Design notes: a minibinder against a DUF6165 family protein

The target is a DUF6165 family protein from unclassified Rhizobium; the sequence may be one domain of it.

Target sequence: MSEFVLVPVSIGELFDKISILEIKSERITDPEKLSNVRFELLKLRDLAEGLPQYRDEKLGQIYRRLKSVNEAIWDAENLVRQYNSDNPPDKTFIATAQETYKNNDHRAALKREINILFGSIIFEEKSHA

Starting binder design: GKFIGYDPEDDKYYGDSFEEAYENALNLVKEYFEPDEEYGIVILYSPFEDKYRVYVAEAELLQ

Predicted complex (target, then binder):
């Protein structure tokens, strides 16, 4: 049986969700959706600001990388959506899909870095797939 | 060529897990491809929707 590492999932996931909501708030134009996004973002930022390491420079560095990775995923999703039966996939579609796979792996690693910074340990992983 | 892409209005083009998405992809293959046709499956996770998106296409389109 494999040894497991325990990580409080909520801290890395909290900042991942904050980064996702920040991106949505910067890109979405629908007023009703934007209002919902901003409300949730405010609530999660309030929670994050209460954390002891919130102002740690290392957290800021990891967070900026996490948001950048999520921005790349956002842009890749928009590009992939341009393909359909009349505009079939090409080399760009494949490269974009491969980049998204890499970015989701990178996103998971950055969430783990945040968990480690806050003294968090993930005790179960789905790496056996 | 055939290209079957993600459609948020129809469950068969996505899954809540990789396993569900893959099963849906295989069902799309059965629906749109003859037994002697070569195909490829692409499954992409979206953190913005928290869903796995399914794409199925002729193998030549995915080279």
């Amino acid at each position: 049986m494999s040894e497991f590492v325990l990580v409080p999932v909520s801290i890395g996931e909290l900042f991942d969700k904050i980064s996702i909501l920040e991106i949505k708030s910067e890109r979405i134009t629908d007023p009703e959706k934007l209002s919902n996004v901003r409300f949730e973002l405010l609530k999660l930022r309030d929670l994050a600001e209460g954390l002891p390491q919130y102002r740690d420079e290392k957290l800021g560095q990891i967070y900026r990388r996490l948001k950048s990775v999520n921005e790349a995923i956002w842009d890749a999703e928009n590009l992939v959506r341009q393909y359909n039966s009349d505009n079939p996939p090409d080399k760009t579609f494949i490269a974009t899909a491969q980049e998204t796979y890499k970015n989701n792996d990178h996103r998971a690693a950055l969430k783990r870095e945040i968990n480690i910074l806050f003294g968090s340990i993930i005790f179960e992983e789905k790496s056996h797939a | 060529g055939k290209f079957i892409g993600y459609d948020p209005e129809d469950d068969k083009y996505y899954g809540d897990s990789f396993e569900e998405a893959y099963e849906n992809a295989l069902n799309l293959v059965k629906e749109y491809f003859e037994p002697d046709e070569e195909y490829g499956i692409v499954i992409l996770y979206s953190p913005f929707e928290d869903k796995y998106r399914v794409y199925v296409a002729e193998a030549e389109l995915l080279q």

Every structure and every binding outcome below was computed by a structure prediction model; none was measured.

Mutant 1. The mutations Leu44→Ile, Phe48→Trp and Gln63→Arg are made in the starting design, which serves as the first baseline. Together they are predicted to be strongly deleterious, so the baseline stands. In it, binder Phe48 sits in a loop against target Ile20, Ile23, Lys24, Asn70, Ile73 and Trp74, and its backbone hydrogen-bonds to Lys24. Leu44, on the first strand, rests on Ala97, while Gln63 only grazes Lys91. The mutant's placement is too uncertain to read new contacts. Tryptophan is larger than phenylalanine and may not fit the same pocket.

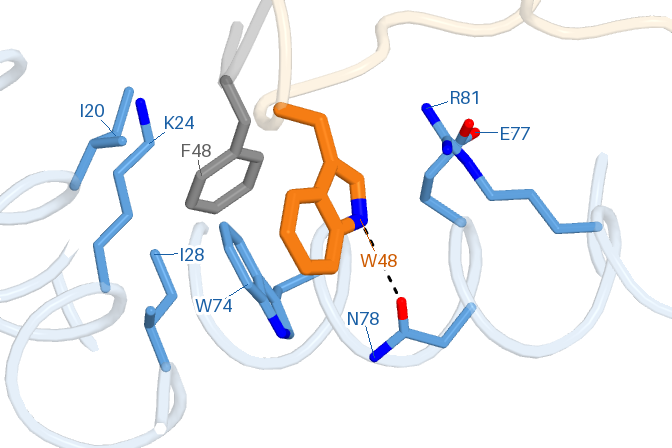
Close-up of Phe48→Trp, with the old side chain gray, the new one orange and target residues including Ile20, Lys24 and Trp74 blue. The close-ups each come from a single predicted structure, whose polar contacts are dashed; the text goes by what most predictions agree on, which may be fewer bonds.

Mutant 2. The mutations are Phe3→Tyr, Leu44→Lys and Leu62→Ala. Computed binding goes down by a large margin, and the baseline is unchanged. Phe3, in a loop, packs against target Tyr83, Asn84, Pro89 and Phe93; Leu62, near the binder's end, covers Pro89, Phe93 and Ile94. No reliable arrangement replaces these contacts. Lysine puts a charge where Leu44 met nonpolar Ala97, and alanine offers less surface than leucine; either could contribute.

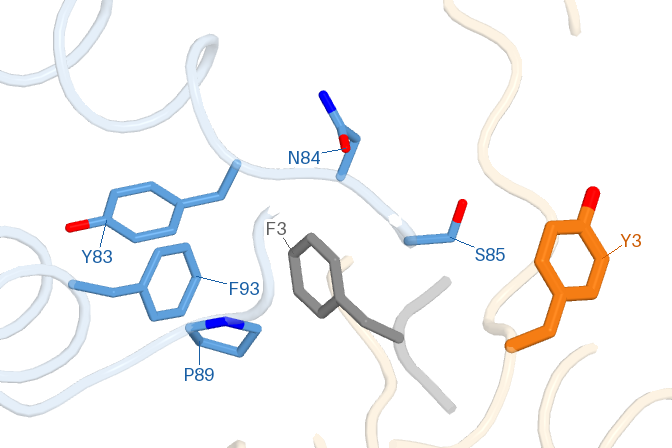
Close-up of Phe3→Tyr, laid onto the earlier design's pose, with target Tyr83, Asn84, Pro89 and Phe93.

Mutant 3. The mutations are Gly40→Asn, Glu49→Asp and Gln63→Asn. This trio is predicted to improve binding, and all three mutations enter the baseline. The contacts do not explain why. Residue 40 has no steady target contact before or after; Asp49 gives up a light touch on Arg81, and Asn63 one on Lys91. Elsewhere, Arg53 keeps its salt bridge with target Glu77 but packs against it less closely.

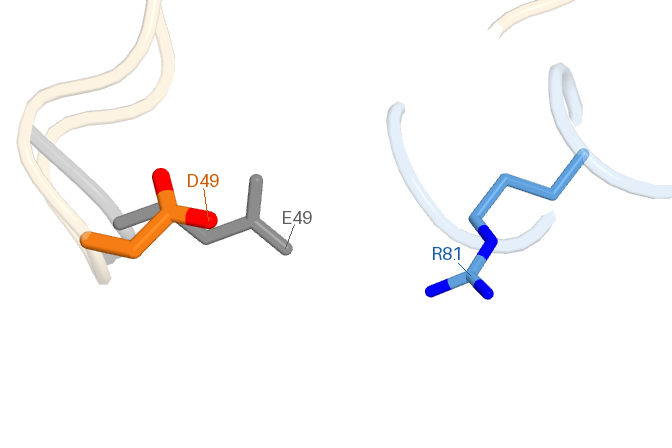
Close-up of Glu49→Asp, with target Arg81.

Mutant 4. The mutations are Phe3→Ile, Leu44→Tyr and Tyr55→Leu. The predicted effect is strongly negative, and the baseline stays. There, Leu44 now reaches target Val80, Ala97, Thr100 and Tyr101, while Tyr55, on the second strand, lies on Val80 and Phe93. The mutant's own interface cannot be read with confidence. Two aromatic rings, at 3 and 55, are gone, which may weaken the contact both make with Phe93.

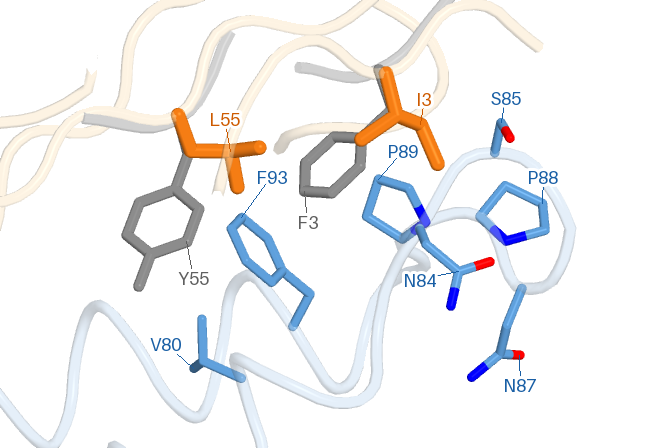
Close-up of Phe3→Ile and Tyr55→Leu, laid onto the earlier design's pose, with target Val80, Asn84, Pro89 and Phe93.

Mutant 5. The mutations are Phe3→Leu, Pro8→Arg and Phe48→Tyr. The result is expected to be a much weaker binder, so nothing is carried forward. Phe3 and Phe48 hold the same target surfaces as before, and Pro8 lies lightly against Arg81. The model gives no dependable pose for the mutant. Arginine at 8 would bring a positive charge near the target's own arginine, a plausible but unisolated cost.

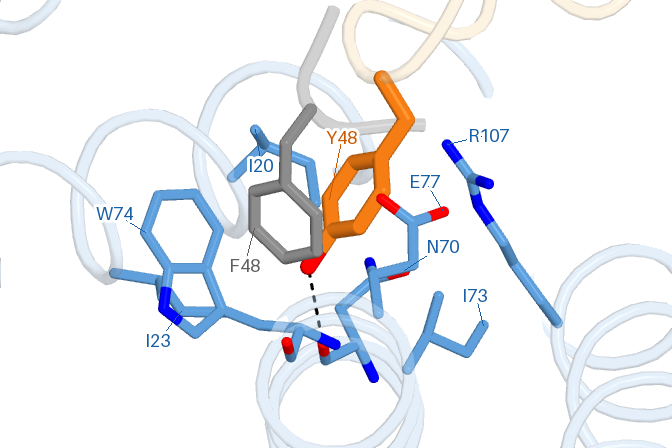
Close-up of Phe48→Tyr, with target Ile20, Ile23, Asn70, Ile73 and Trp74.

Mutant 6. The mutations are Val42→Pro, Leu44→Val and Tyr55→Arg. They are predicted to impair binding severely, and the baseline remains. Val42 and Leu44 lie on the first strand, Val42 against target Phe93 and Leu44 against Val80, Ala97, Thr100 and Tyr101. Tyr55 covers Val80 and Phe93 from the second strand. What replaces these contacts is unclear. Proline commonly disrupts strands, so the binder's own fold may suffer.

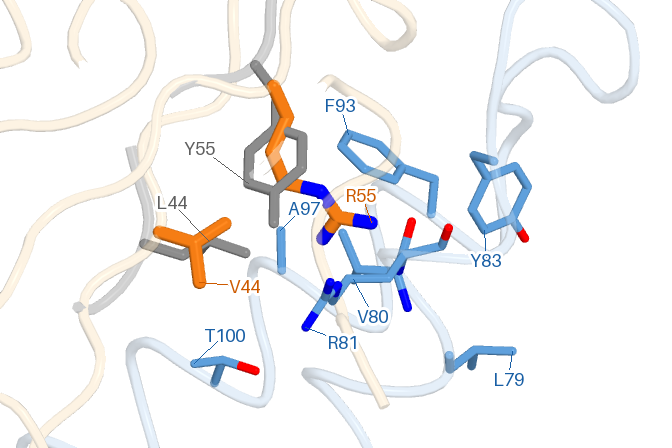
Close-up of Leu44→Val and Tyr55→Arg, laid onto the earlier design's pose, with target Val80, Phe93, Ala97 and Thr100.

Mutant 7. The mutations are Tyr45→Val, Pro47→Ala and Leu61→Tyr. Computed binding goes down sharply, leaving the baseline as it was. Tyr45 uses its backbone to hydrogen-bond with target Asn104, Pro47 packs on Ile73 and Arg107, and Leu61 lies on Pro88 and Pro89. The new pose is unreliable, so the fate of each contact is unknown. Alanine is smaller than proline and may cover Ile73 less well.

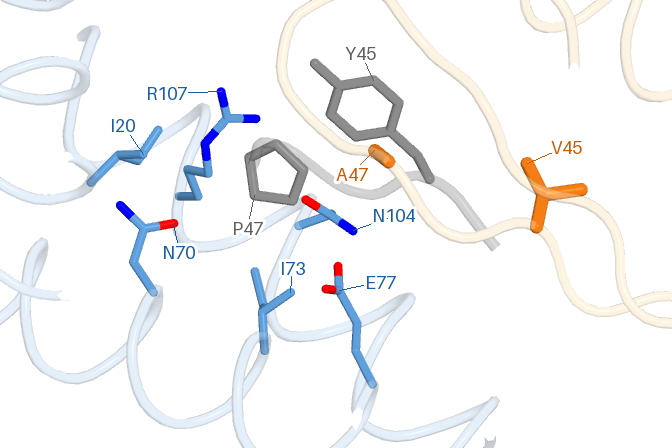
Close-up of Pro47→Ala and Tyr45→Val, laid onto the earlier design's pose, with target Ile73, Asn104 and Arg107.

Mutant 8. The mutations are Phe3→Leu, Val42→Ser and Leu44→Asn. This combination is predicted to be highly deleterious and is set aside. All three residues belong to the nonpolar side of the interface: Phe3 on Tyr83, Asn84, Pro89 and Phe93, Val42 on Phe93, and Leu44 around Ala97. The mutant's contacts cannot be assigned. Serine and asparagine are polar, which probably suits these surfaces poorly.

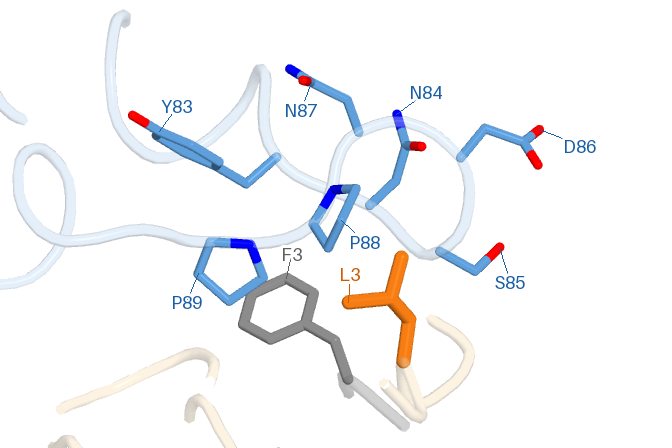
Close-up of Phe3→Leu, laid onto the earlier design's pose, with target Tyr83, Asn84 and Pro89.

Mutant 9. The mutations are Phe18→Arg, Glu34→Asp and Arg53→Pro. The predicted effect is negative and large; the baseline holds. Phe18, on the helix, and Glu34, in a loop, have no steady target contact. Arg53, on the second strand, forms a salt bridge with target Glu77, although the like-charged Arg81 is close by. Again no trustworthy pose emerges. Proline within a strand may disturb the binder's fold.

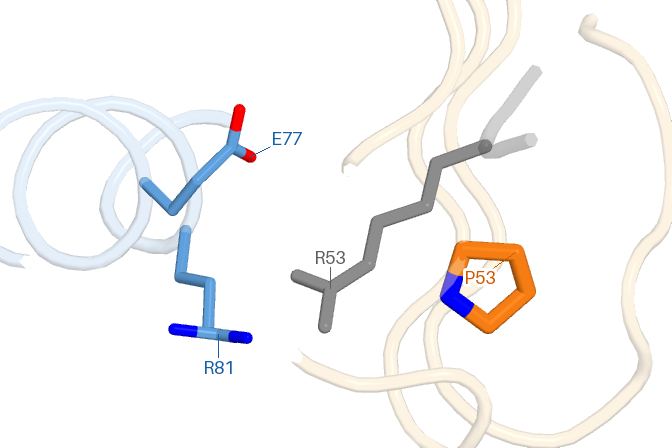
Close-up of Arg53→Pro, with target Glu77 and Arg81.

Mutant 10. The mutations are Phe18→Tyr, Glu23→Lys and Ala57→Leu. The trio is predicted to be beneficial, and it joins the baseline. Residues 18 and 23 stay clear of the target. On the second strand, Ala57 only brushed target Pro89, whereas Leu57 packs on Pro89 and Phe93. In exchange, Leu61 leaves Pro88, and Leu62 leaves Pro89 and Phe93. The larger nonpolar side chain at 57 may help, though it was not tested alone.

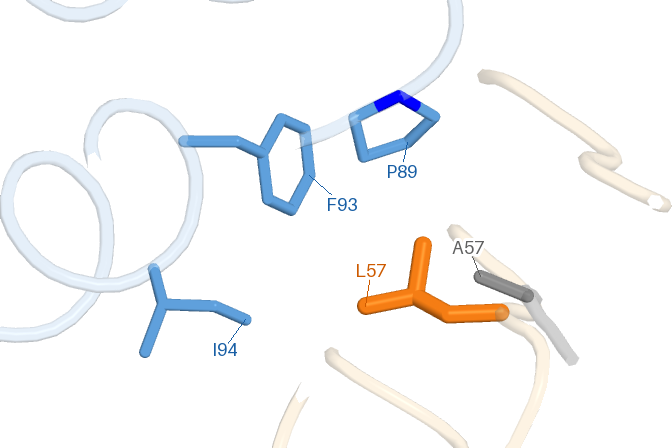
Close-up of Ala57→Leu, with target Pro89, Phe93 and Ile94.

Mutant 11. The mutations are Pro8→Tyr, Pro47→Asp and Phe48→Tyr. The mutant is expected to be a far weaker binder, and the baseline is kept. Pro8 now packs on target Arg81, Pro47 on Ile73 and Arg107, and Phe48 still fills its pocket around Ile73 and Trp74. Replacement contacts are not resolved. The hydroxyl that tyrosine adds at 48 may be unwelcome among largely nonpolar neighbors.

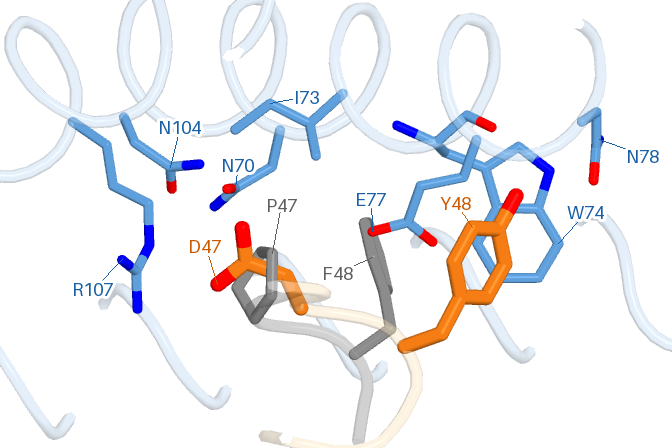
Close-up of Phe48→Tyr and Pro47→Asp, laid onto the earlier design's pose, with target Asn70, Ile73, Trp74 and Arg107.

Mutant 12. The mutations are Tyr18→Arg, Leu44→Phe and Ser46→Asp. They are predicted to be strongly deleterious together, so the baseline does not move. Tyr18 has no steady target contact, Leu44 packs on Ala97, Thr100 and Tyr101, and Ser46 hydrogen-bonds to target Glu77. The mutant's placement is uncertain. Aspartate would set a negative charge beside Glu77, and repulsion is a likely contributor.

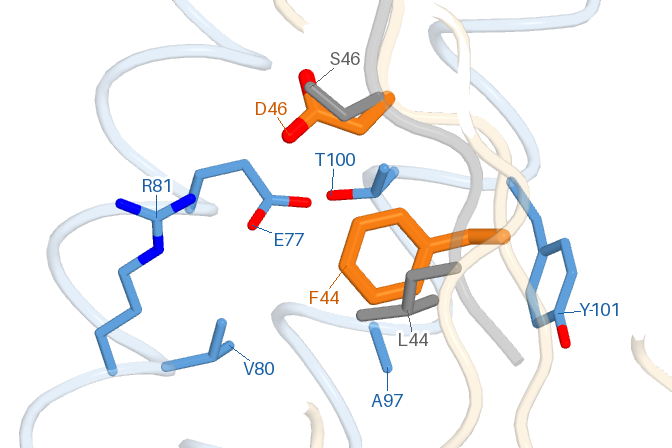
Close-up of Leu44→Phe and Ser46→Asp, with target Glu77, Ala97, Thr100 and Tyr101.

Mutant 13. The mutations are Gly5→Pro, Asp50→Glu and Glu58→Asp. Computed binding goes up, and all three become part of the baseline. The contact changes are small: Pro5 lightly touches target Tyr83, Glu50 lightly touches Lys17, and Asp58 remains without a steady contact. Pro8 loses its packing on Arg81. Glutamate's charge is opposite to that of Lys17, which may help a little, but such faint contacts do not fully account for the gain.

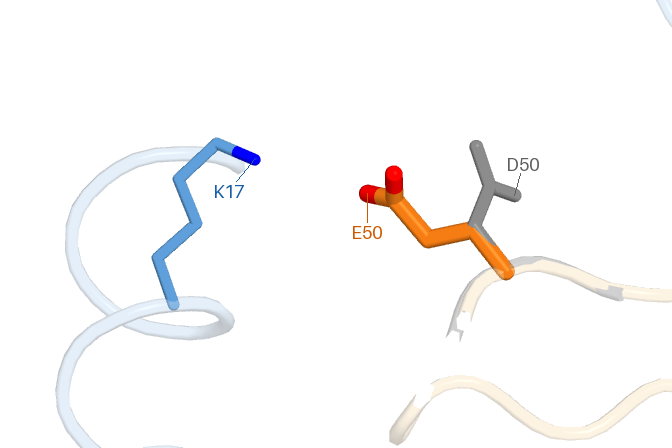
Close-up of Asp50→Glu, with target Lys17.

Mutant 14. The mutations are Ser17→Lys, Pro47→Trp and Leu57→Tyr. Binding is predicted to be greatly impaired, and the baseline stands. Ser17 has no steady contact; Pro47 packs on target Ile20, Ile73 and Arg107, and Leu57 on Pro89 and Phe93. No secure picture of the new interface is available. Tryptophan is much larger than proline and may crowd the site at 47.

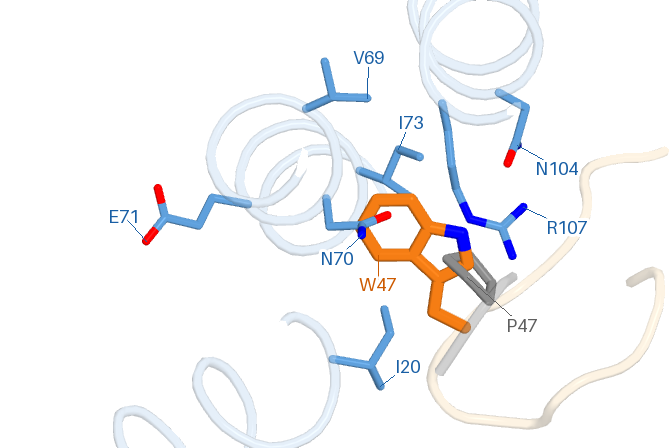
Close-up of Pro47→Trp, laid onto the earlier design's pose, with target Ile20, Asn70, Ile73 and Arg107.

Mutant 15. The mutations are Pro47→Ile, Glu50→Trp and Arg53→Tyr. The predicted effect is strongly negative, and none is kept. Here the new contacts are readable. Ile47 retains Ile20, Ile73 and Arg107, adds Asn70, and gains a backbone hydrogen bond to Glu77. Trp50 merely brushes Lys17 and Lys24, while Tyr53 loses the salt bridge with Glu77. Farther off, Tyr45 loses its backbone hydrogen bond to Asn104, Phe3 leaves Phe93, and Phe48 trades Asn70 for Glu77; Leu44 gains Val80. With gains and losses so mixed, the contacts do not settle the cause.

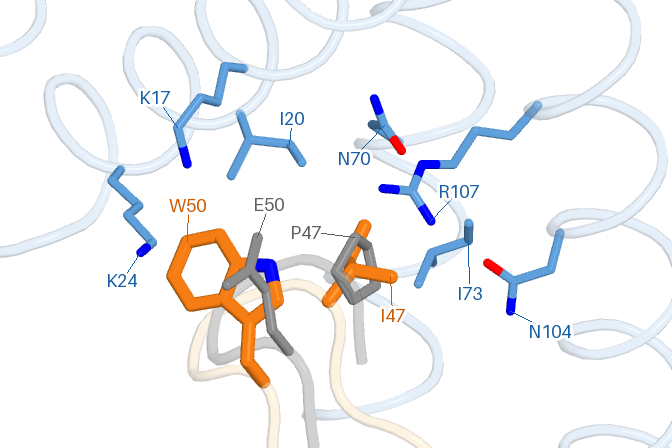
Close-up of Pro47→Ile and Glu50→Trp, with target Lys17, Ile20, Lys24, Ile73 and Arg107.

Mutant 16. The mutations are Phe3→Leu, Ile43→Leu and Leu57→His. A much weaker binder is expected, and the baseline is retained. Leu3 keeps target Asn84 and Pro89 but loses Tyr83 and Phe93. His57 makes only light contact with Pro89, Phe93 and Ile94. Leu43 preserves the backbone hydrogen bond to Tyr101, and Leu44 gains Val80. Reduced nonpolar packing at 3 and 57 is the likeliest visible reason.

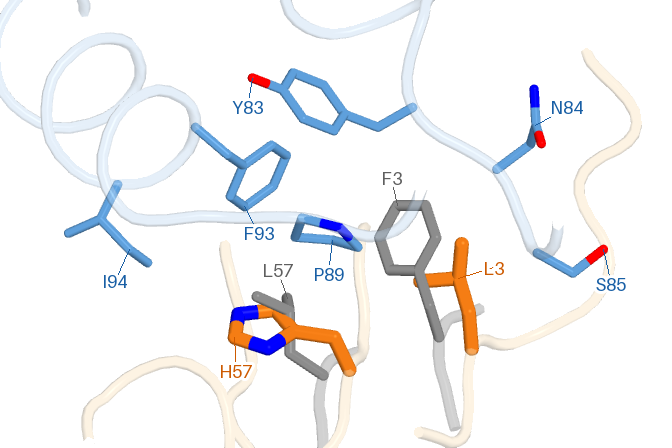
Close-up of Phe3→Leu and Leu57→His, with target Tyr83, Asn84, Pro89 and Phe93.

Mutant 17. The mutations are Tyr18→Phe, Arg53→Gln and Leu57→Phe. Their combined effect is predicted to be neutral, so the baseline is not replaced. Residue 18 still has no steady target contact. Gln53 loses the salt bridge and only skims Glu77 and Arg81, while Phe57 keeps both Pro89 and Phe93. Tyr6 gains Arg81, Leu44 gains Val80, Leu61 shifts from Pro89 to Pro88, and Phe3 leaves Phe93. The new contacts may offset the lost ones.

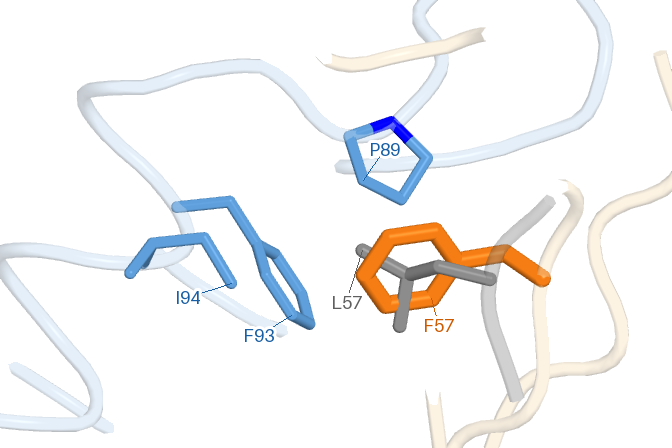
Close-up of Leu57→Phe, with target Pro89, Phe93 and Ile94.

The best design is therefore mutant 13, which carries the mutations of mutants 3, 10 and 13 together. It is predicted to be a far stronger binder than the starting design.

Final design: GKFIPYDPEDDKYYGDSYEEAYKNALNLVKEYFEPDEEYNIVILYSPFDEKYRVYVLDAELLN

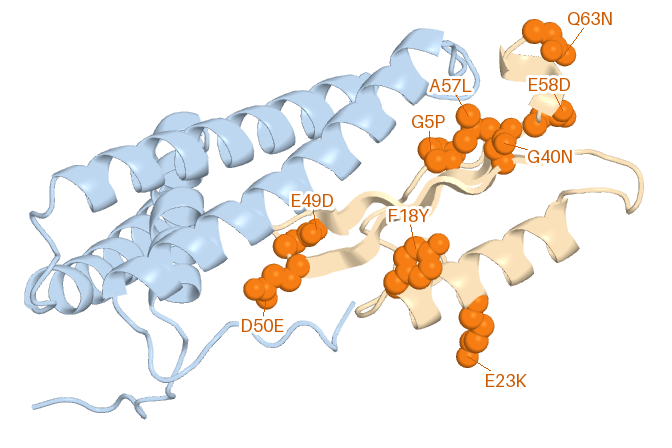
The whole final complex, with the target pale blue, the binder pale orange and the side chains that differ from the start shown as orange spheres.

What this target wants from a binder is, by these predictions, a largely nonpolar surface with a few polar contacts. Because mutations always came in threes, each lesson is a tendency, not a proof.

Phenylalanine is favored at 48, in the pocket around target Ile23, Ile73 and Trp74; tyrosine and tryptophan appear only in losing mutants. Phenylalanine is likewise favored at 3, against Tyr83, Pro89 and Phe93, where tyrosine, isoleucine and leucine all sit in losing combinations. Leucine at 44 suits the surface around Ala97 and Tyr101: smaller, larger, polar and charged replacements all accompany losses. Proline at 47, valine at 42 and tyrosine at 55 also look worth keeping.

Position 57 calls for a large nonpolar side chain facing Pro89 and Phe93. Leucine arrives with a gain and phenylalanine with no change, while tyrosine and histidine occur in losing mutants.

Among the polar contacts, the predictions favor keeping serine at 46, beside Glu77, and avoiding a negative charge there. The salt bridge from Arg53 to Glu77 seems useful but not essential, since glutamine appears in a neutral mutant. Proline is best kept out of the strands at 42 and 53. Finally, some predicted gains came with mutations that barely meet the target, so positions away from the interface deserve testing too, preferably one at a time.